# Side-chain changes in a minibinder for a Paenibacillus ABM domain-containing protein

The target was an ABM domain-containing protein from Paenibacillus.

Target sequence: MFVKMYIYHVNLTRIAEYEKIMERADKLYKRYVNYELFYMESEEDPGKFIEVQTYASEELYEIGHKLINKDPEFMDLYQSFEAVLAPHNKEIHEETLRDH

Starting binder sequence: MISKEQLLRAVKLLIDRIEDNGDDDDDGDPLIEALKLLMAYIEKRFGDDDELFKEYAELLNEILRKRR

Structure prediction before any mutation:
């Protein structure tokens, strides 16, 4: 199993918009790759989210994302995602976890 | 929809990554924060009676104890 994990802060007034963006992103990704998306808000730090994406392999992740990156909708989704991040902390922490 | 089994596998990978990093971790390690959040979510949604969940909860408690 290959896992991409992201940690970031969403603007507290735009969480509903964030959830719609994630729904659109999930539909886009599933056109190109078999993966599962999970995300959750921290109870101790409101607005902080952890996003987890699981893939059967790193190869499937790489092939799928080459196609996703060419889809014009992906850039629109990414710009929308950046716009809902907390205005004073737009940092996205990324981790990659591999099962061997 | 991600399954309990997929979440528990992600938890295992996260624990392995934290243990591989050893003791070069300072305060605010995002991997430990992610592990705590995943475990809390699994417990809330699926309960705490799964044997793997119990094993990983013990490992998390050991990780937190070593960091004090």
């Amino acid at each position: 199993m290959f896992v991409k994990m992201y940690i970031y802060h969403v603007n507290l007034t735009r969480i509903a918009e964030y959830e719609k963006i994630m729904e659109r992103a999930d539909k886009l990704y599933k056109r190109y790759v078999n993966y599962e998306l999970f995300y959750m808000e921290s109870e101790e730090d409101p607005g902080k989210f952890i996003e987890v994406q699981t893939y059967a392999s790193e190869e499937l992740y790489e092939i799928g994302h080459k196609l996703i990156n060419k889809d014009p909708e992906f850039m629109d989704l990414y710009q929308s995602f950046e716009a809902v991040l907390a205005p004073h902390n737009k940092e996205i922490h990324e981790e990659t976890l591999r099962d061997h | 929809m991600i399954s309990k089994e997929q979440l528990l596998r992600a938890v295992k990978l996260l624990i392995d990554r934290i243990e591989d990093n050893g003791d070069d971790d300072d305060d605010g390690d995002p991997l430990i924060e992610a592990l705590k959040l995943l475990m809390a979510y699994i417990e809330k949604r699926f309960g705490d009676d799964d044997e793997l969940f119990k094993e990983y909860a013990e490992l998390l408690n050991e990780i937190l104890r070593k960091r004090r």

All structures and outcomes described here were computed, and none came from a binding experiment.

## Candidate 1: Gln6His

Gln6His, in the binder's first helix, was predicted to weaken binding. Glutamine had grazed target Met1, Glu36 and Thr54. Histidine settled against Met1 alone, and binder Tyr41 lost contact with target Phe38. The stiffer ring may have suited this partly polar site less well than a flexible amide. The change was dropped.

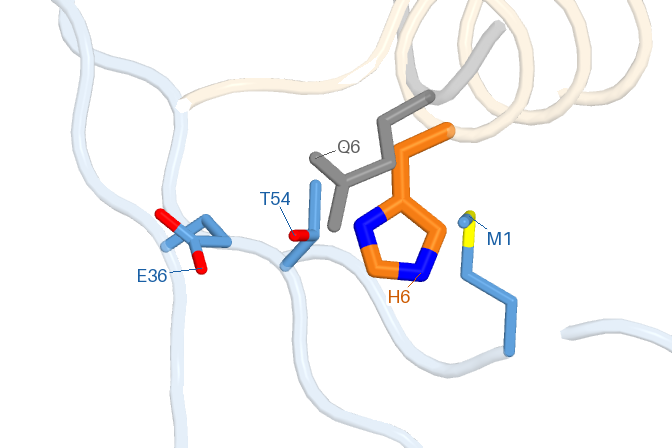
Gln6His beside target Met1, Glu36 and Thr54, with the old side chain in gray, the new one in orange and target residues in blue. These views use one predicted model apiece and draw its polar contacts as dashes; the discussion ignores those that don't recur across predictions.

## Candidate 2: Met1His/Leu14Asn

Met1His/Leu14Asn underperformed badly in silico, yielding no reliable model of the complex. In the parent sequence, binder Met1 had made a backbone hydrogen bond to target Glu36, and Leu14, in the first helix, had rested on target Met5 and Leu97. A small polar asparagine against those hydrophobic side chains was the likelier cause, although the changes were not separated. Neither was kept.

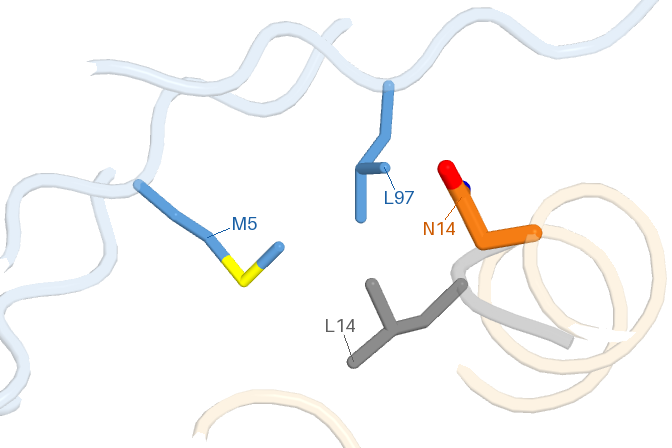
Leu14Asn with target Met5 and Leu97.

## Candidate 3: Arg9Gln/Leu13Pro

Arg9Gln/Leu13Pro was predicted to destabilize the complex severely, and the binder could not be placed with confidence. Arg9 had touched target Met1 and formed a salt bridge with Asp99, while Leu13 had covered target Leu97, Arg98 and Asp99. Glutamine lacks the charge for that bridge, and proline tends to break a helix. Either could have contributed, and both were discarded.

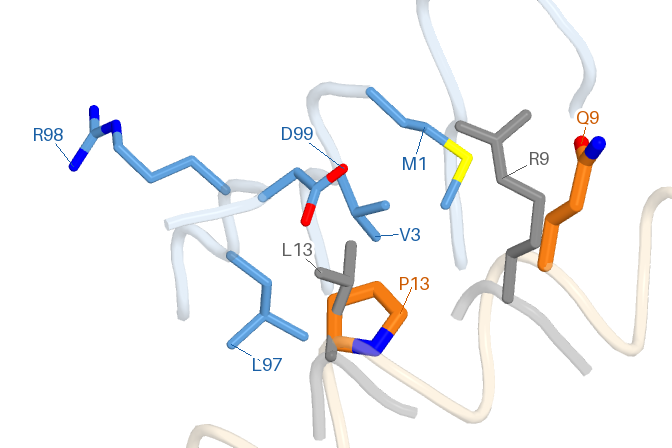
Leu13Pro and Arg9Gln near target Met1, Val3, Leu97, Arg98 and Asp99.

## Candidate 4: Leu37Met

With Leu37Met, in the binder's second helix, predicted affinity was higher. Both side chains lay against target Met40, Ser42 and Ile50, so new partners did not explain the gain. Methionine is longer and unbranched, and may have conformed better to the same surface. This candidate became the parent sequence.

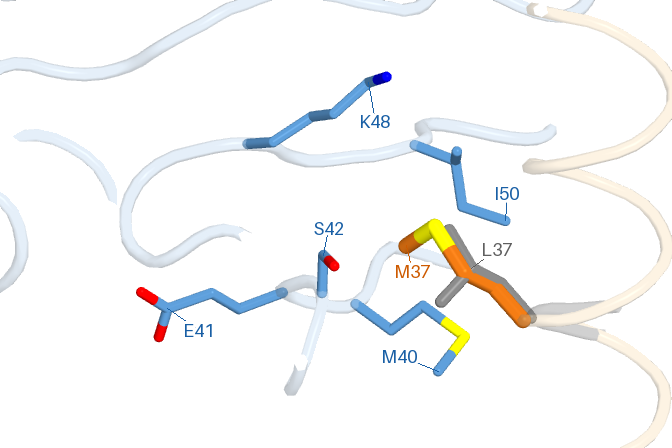
Leu37Met among target Met40, Glu41, Ser42, Lys48 and Ile50.

## Candidate 5: Arg17Tyr/Leu31Met/Leu38Val/Tyr41His

Arg17Tyr/Leu31Met/Leu38Val/Tyr41His lowered predicted affinity. Tyr17 stayed against target Leu97 but replaced arginine's salt bridge to Glu95 with a hydrogen bond and packing. Met31 added target Met5 to its Glu95 contact, and His41 kept tyrosine's partners, target Phe38 and Met40. Val38 only brushed target Phe38 and Ile50, where leucine had fitted closely. The lost charge pair and looser packing were both plausible costs, and the set was rejected.

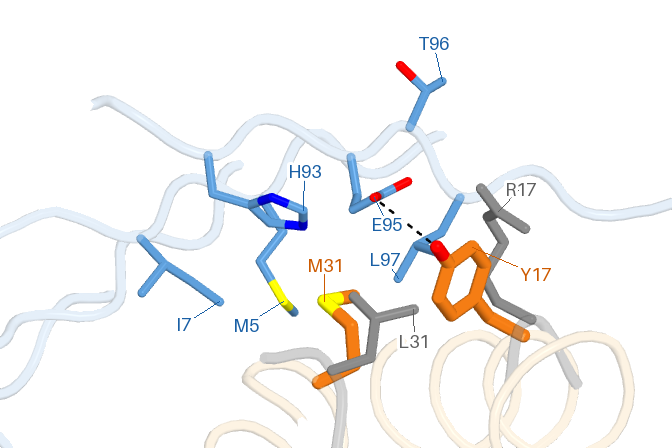
Leu31Met and Arg17Tyr with target Met5, Ile7, His93, Glu95, Thr96 and Leu97.

## Candidate 6: Ala10Gly

Ala10Gly was predicted to weaken binding greatly. Alanine, in the first helix, had made light contact with target Met1, Val3 and Leu97, whereas glycine grazed only Met1. Binder Leu38 also left target Ile50, and a new salt bridge from binder Lys36 to target Glu44 did not compensate. Removing the methyl group probably left a gap and made the helix less stable. Alanine was retained.

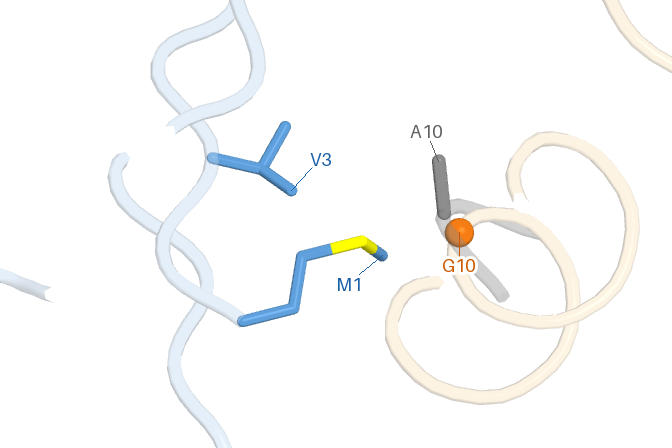
Ala10Gly next to target Met1 and Val3.

## Candidate 7: Leu13Phe/Pro30Arg/Ala34Gly/Leu38Ala

Leu13Phe/Pro30Arg/Ala34Gly/Leu38Ala fell far below the parent sequence in silico and gave no dependable bound structure. The changes put a bulky ring where Leu13 had met target residues 97 to 99, and a charge where Pro30 had skimmed target Ile7 and His93. They also trimmed Ala34, which had touched target Met5, and Leu38, which had touched target Phe38 and Ile50. No single cause could be assigned, and none was carried forward.

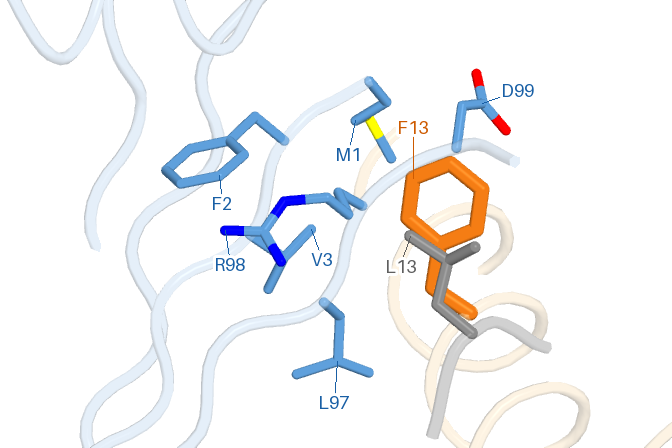
Leu13Phe beside target Met1, Phe2, Val3, Leu97, Arg98 and Asp99.

## Candidate 8: Asp20Glu/Leu31Tyr/Glu33Met/Ala34Leu

Predicted affinity was much lower for Asp20Glu/Leu31Tyr/Glu33Met/Ala34Leu, whose position on the target was left uncertain. Asp20 had had no consistent partner. In the second helix, Glu33Met removed the charge that paired with target Lys48, while larger residues replaced Leu31 beside target Glu95 and Ala34 beside target Met5. Crowding may have added to the loss of the salt bridge. The parent sequence stood.

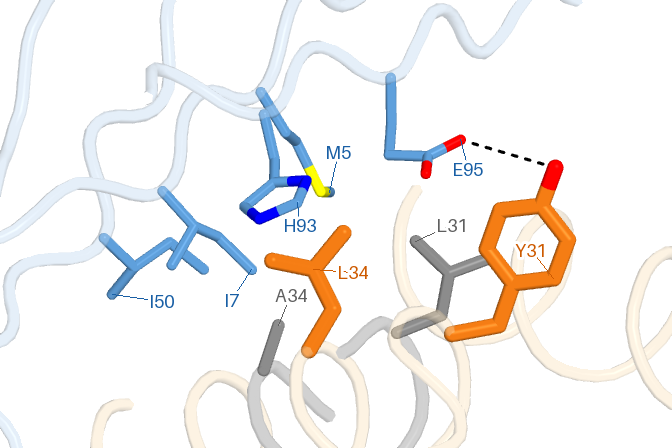
Ala34Leu and Leu31Tyr with target Met5, Ile7, Ile50, His93 and Glu95.

## Candidate 9: Met1Leu/Leu14Tyr

Met1Leu/Leu14Tyr was predicted to destabilize the complex markedly. Leu1 preserved the backbone hydrogen bond to target Glu36, and Tyr14 still met target Met5 and Leu97. Binder Arg9 gained a salt bridge to target Asp99, but binder Glu33 approached the like-charged target Glu44. These contacts hardly accounted for so large a loss, though tyrosine may have been too big for the site. Both changes were dropped.

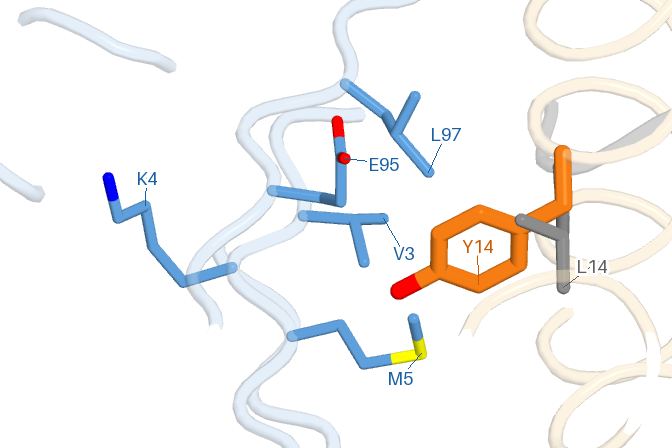
Leu14Tyr near target Val3, Lys4, Met5, Glu95 and Leu97.

## Candidate 10: Leu31Met/Leu38Val

Leu31Met/Leu38Val underperformed by a wide margin in silico. Met31 kept leucine's contact with target Glu95, but Val38 scarcely reached target Phe38 and Ile50, and binder Ala34 parted from target Met5. Polar contacts gained by binder Arg9 and Arg17 did not make up for this, which suggested that valine was too short. The pair had cost less in candidate 5, so Arg17Tyr or Tyr41His may have softened its effect there. It was not kept.

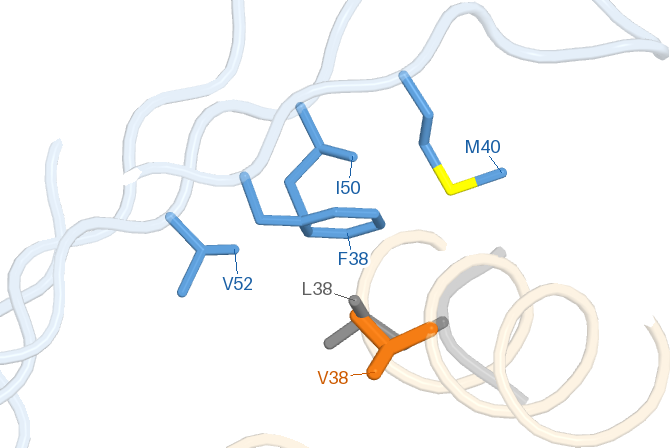
Leu38Val facing target Phe38, Met40, Ile50 and Val52.

## Candidate 11: Ser3Arg/Leu38Ile

Ser3Arg/Leu38Ile was predicted to strengthen binding. Serine, at the start of the first helix, had had no lasting partner. Arginine formed a salt bridge with target Glu36, hydrogen-bonded to the backbone of target Leu37 and lay along target Phe38, using both its charged tip and its aliphatic stem.

Ile38 shifted from leucine's partners, target Phe38 and Ile50, to Met40 and Val52. Elsewhere, binder Ala10 gained target Val3 and binder Arg17 bonded to the backbone of target Thr96, while binder Ile2 and Tyr41 left target Phe38. The credit could not be divided, and both changes entered the parent sequence.

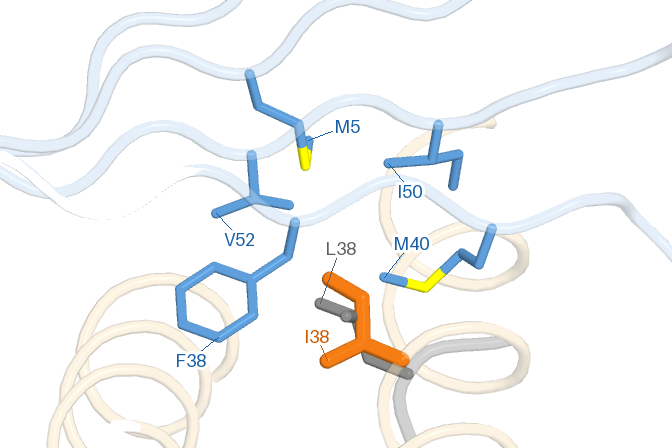
Leu38Ile among target Met5, Phe38, Met40, Ile50 and Val52.

## Candidate 12: Leu13Gln

Leu13Gln sharply lowered predicted affinity. Leucine had spanned target Met1, Leu97, Arg98 and Asp99. Glutamine packed only against Leu97, although it hydrogen-bonded to the Arg98 backbone. Contacts shifted elsewhere too, with binder Arg17 leaving target Leu97 and binder Ala34 leaving target Met5. A hydrogen bond was apparently a poor exchange for leucine's broad nonpolar coverage, and leucine stayed.

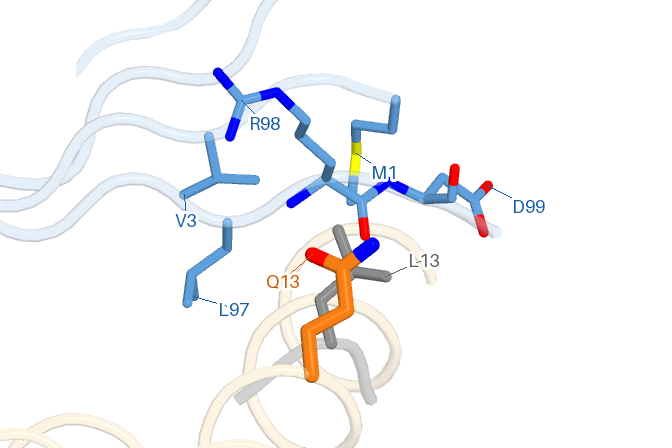
Leu13Gln with target Met1, Val3, Leu97, Arg98 and Asp99.

## Candidate 13: Leu14Ile

Leu14Ile left predicted affinity about the same. Isoleucine kept target Leu97 but lost Met5, while binder Pro30 gained target His93. The site seemed to tolerate different branching when size and hydrophobicity were conserved. The parent sequence was unchanged.

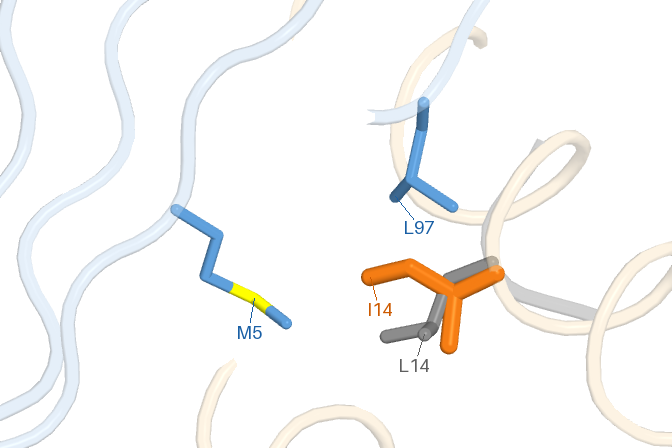
Leu14Ile beside target Met5 and Leu97.

## Candidate 14: Arg3Lys/Leu13Val/Glu33Leu/Tyr41Trp

Arg3Lys/Leu13Val/Glu33Leu/Tyr41Trp was predicted to weaken binding substantially. Lys3 lay against target Glu36 and Phe38 without arginine's salt bridge or backbone hydrogen bond. Val13 no longer reached target Met1, and Leu33 gave up the salt bridge to target Lys48. Trp41, like tyrosine, met target Met40. Binder Leu14 and Ile38 also lost target Met5 and Val52, respectively. The losses may have accumulated, and the set was discarded.

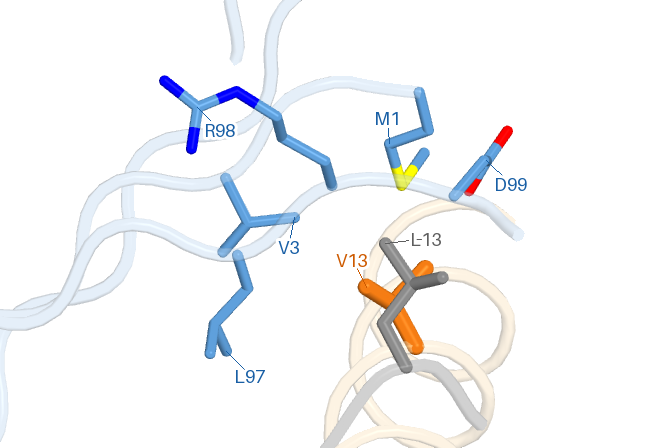
Leu13Val near target Met1, Val3, Leu97, Arg98 and Asp99.

## Candidate 15: Ile2Ala/Ala10Val/Pro30Val/Lys44Arg

Ile2Ala/Ala10Val/Pro30Val/Lys44Arg outperformed the parent sequence in silico. Val10 kept alanine's contact with target Val3 and extended to Val52, which binder Ile38 relinquished. Val30 rested on target His93, which proline had only skimmed. Position 2 lacked a steady partner before and after, and Arg44 merely grazed target Glu43. Binder Gln6 also came against target Glu36 and hydrogen-bonded to Thr54.

Fuller packing by the valines was a plausible explanation, consistent with the cost of glycine at position 10, but no change was tested alone. All four were carried forward.

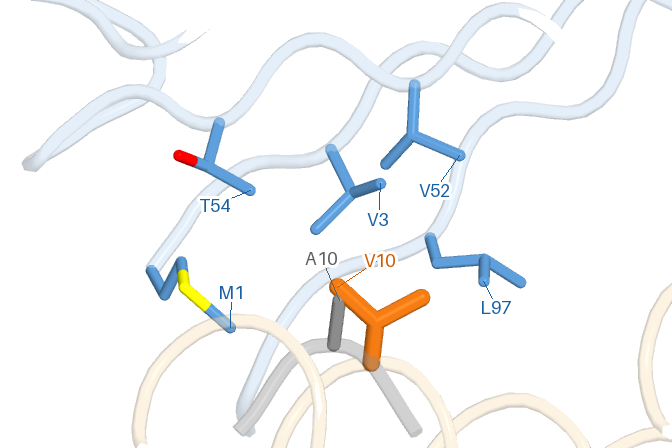
Ala10Val with target Met1, Val3, Val52, Thr54 and Leu97.

## Candidate 16: Arg3Lys/Gln6Arg/Leu14Ile/Ile63Phe

Arg3Lys/Gln6Arg/Leu14Ile/Ile63Phe performed on a par with the parent sequence in silico. This time Lys3 kept the salt bridge to target Glu36 and the contact with Phe38, losing only the backbone hydrogen bond. Arg6 reproduced glutamine's contacts with target Glu36 and Thr54, and Ile14 retained target Met5 and Leu97. Position 63, in the third helix, engaged the target in neither form. These largely conserved interactions fitted the neutral result, and nothing was adopted.

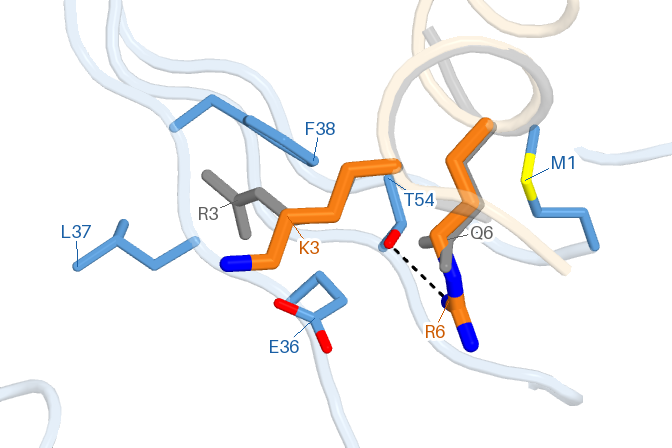
Gln6Arg and Arg3Lys beside target Met1, Glu36, Leu37, Phe38 and Thr54.

## Candidate 17: Tyr41Phe

Tyr41Phe made little difference to predicted affinity. Both rings lay against target Met40, implying that the hydroxyl group contributed little at this point on the second helix. Tyrosine was retained.

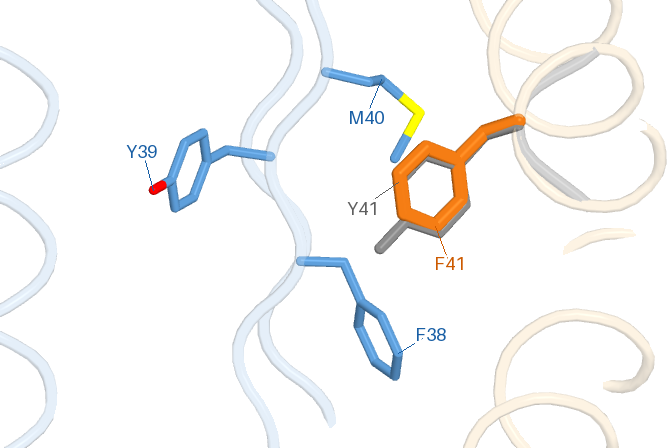
Tyr41Phe with target Phe38, Tyr39 and Met40.

## Candidate 18: Gln6Arg/Leu7Tyr/Leu13Lys/Met37Phe

For Gln6Arg/Leu7Tyr/Leu13Lys/Met37Phe, predicted affinity was far lower. Arg6 added a salt bridge to target Glu36, and Tyr7 stayed on target Phe38, but binder Arg3 lost both that ring and its backbone hydrogen bond. Lys13 paired with target Asp99 and bonded to the target Met1 backbone, while giving up packing against Arg98 and Asp99. Phe37 exchanged target Glu41 for Lys48.

Because Arg6 had been tolerated in candidate 16, the bulkier rings or the polar residue at position 13 were likelier causes. The candidate was rejected.

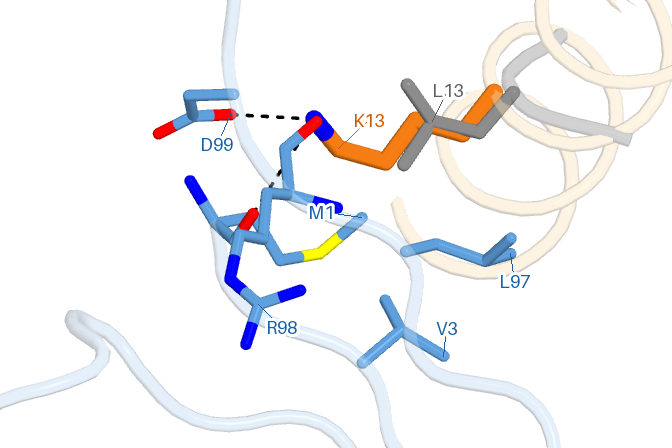
Leu13Lys near target Met1, Val3, Leu97, Arg98 and Asp99.

## Candidate 19: Leu14Ile

Leu14Ile, made in the current parent sequence, was again roughly neutral in silico. Isoleucine matched leucine's contacts with target Met5 and Leu97, while binder Met37 traded target Glu41 for Phe49. The two isomers appeared interchangeable here, and leucine was kept.

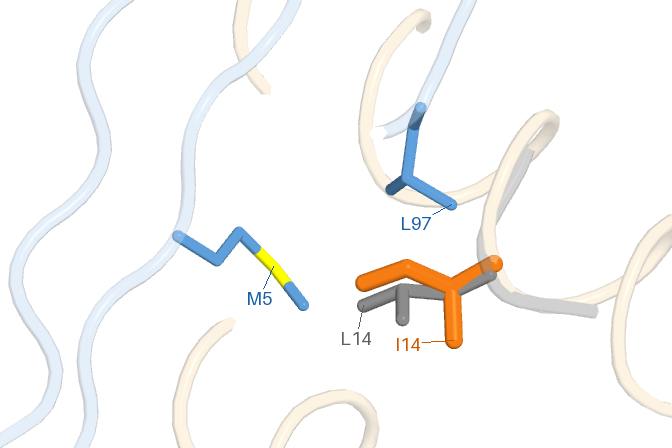
Leu14Ile against target Met5 and Leu97.

## The resulting design

The best design was candidate 15, carrying Ile2Ala/Ser3Arg/Ala10Val/Pro30Val/Leu37Met/Leu38Ile/Lys44Arg. It far outperformed the starting binder in silico, and its interface was predicted with confidence.

Final binder sequence: MARKEQLLRVVKLLIDRIEDNGDDDDDGDVLIEALKMIMAYIERRFGDDDELFKEYAELLNEILRKRR

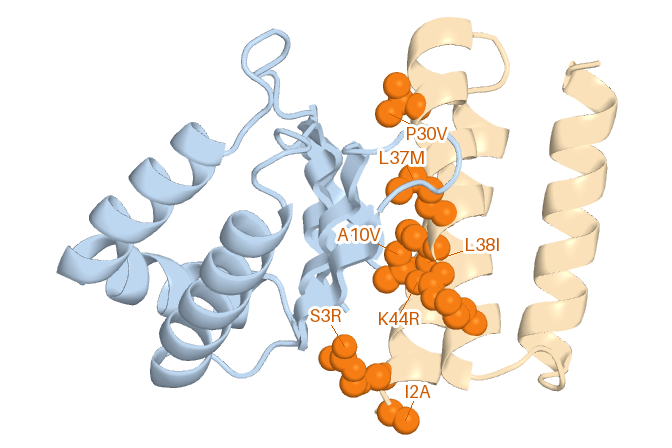
The whole final complex, with the target in pale blue, the binder in pale orange and side chains that differ from the start as orange spheres.

## What the predictions favored against this target

The predictions favored two helices presenting well-fitted hydrophobic side chains to the target's strands. On the binder's first helix, these were Leu7 against target Phe38, Val10 against Val3 and Val52, Leu13 across residues 97 to 99, and leucine or isoleucine at position 14 against Met5 and Leu97. On the second, methionine was preferred to leucine at position 37, over target Met40 and Ile50. Ile38 and either tyrosine or phenylalanine at position 41 also met target Met40, while Val30, Leu31 and Ala34 covered target His93, Glu95 and Met5, respectively.

Around this core, the favored design matched the target's charges: binder Arg3 with target Glu36, Arg9 with Asp99, Arg17 with Glu95, and Glu33 with Lys48. Glutamine at position 6 supplied a hydrogen bond to target Thr54. Lys3 and Arg6 were tolerated together in one combination.

The single changes that the predictions disfavored were glycine at position 10, glutamine at 13 and histidine at 6. Every replacement of Leu13 occurred in a candidate with much lower predicted affinity. Evidence from combined changes also argued, less firmly, against asparagine or tyrosine at 14, valine or alanine at 38, and loss of the charge at 33. Added salt bridges and hydrogen bonds did not rescue candidates whose hydrophobic fit had deteriorated.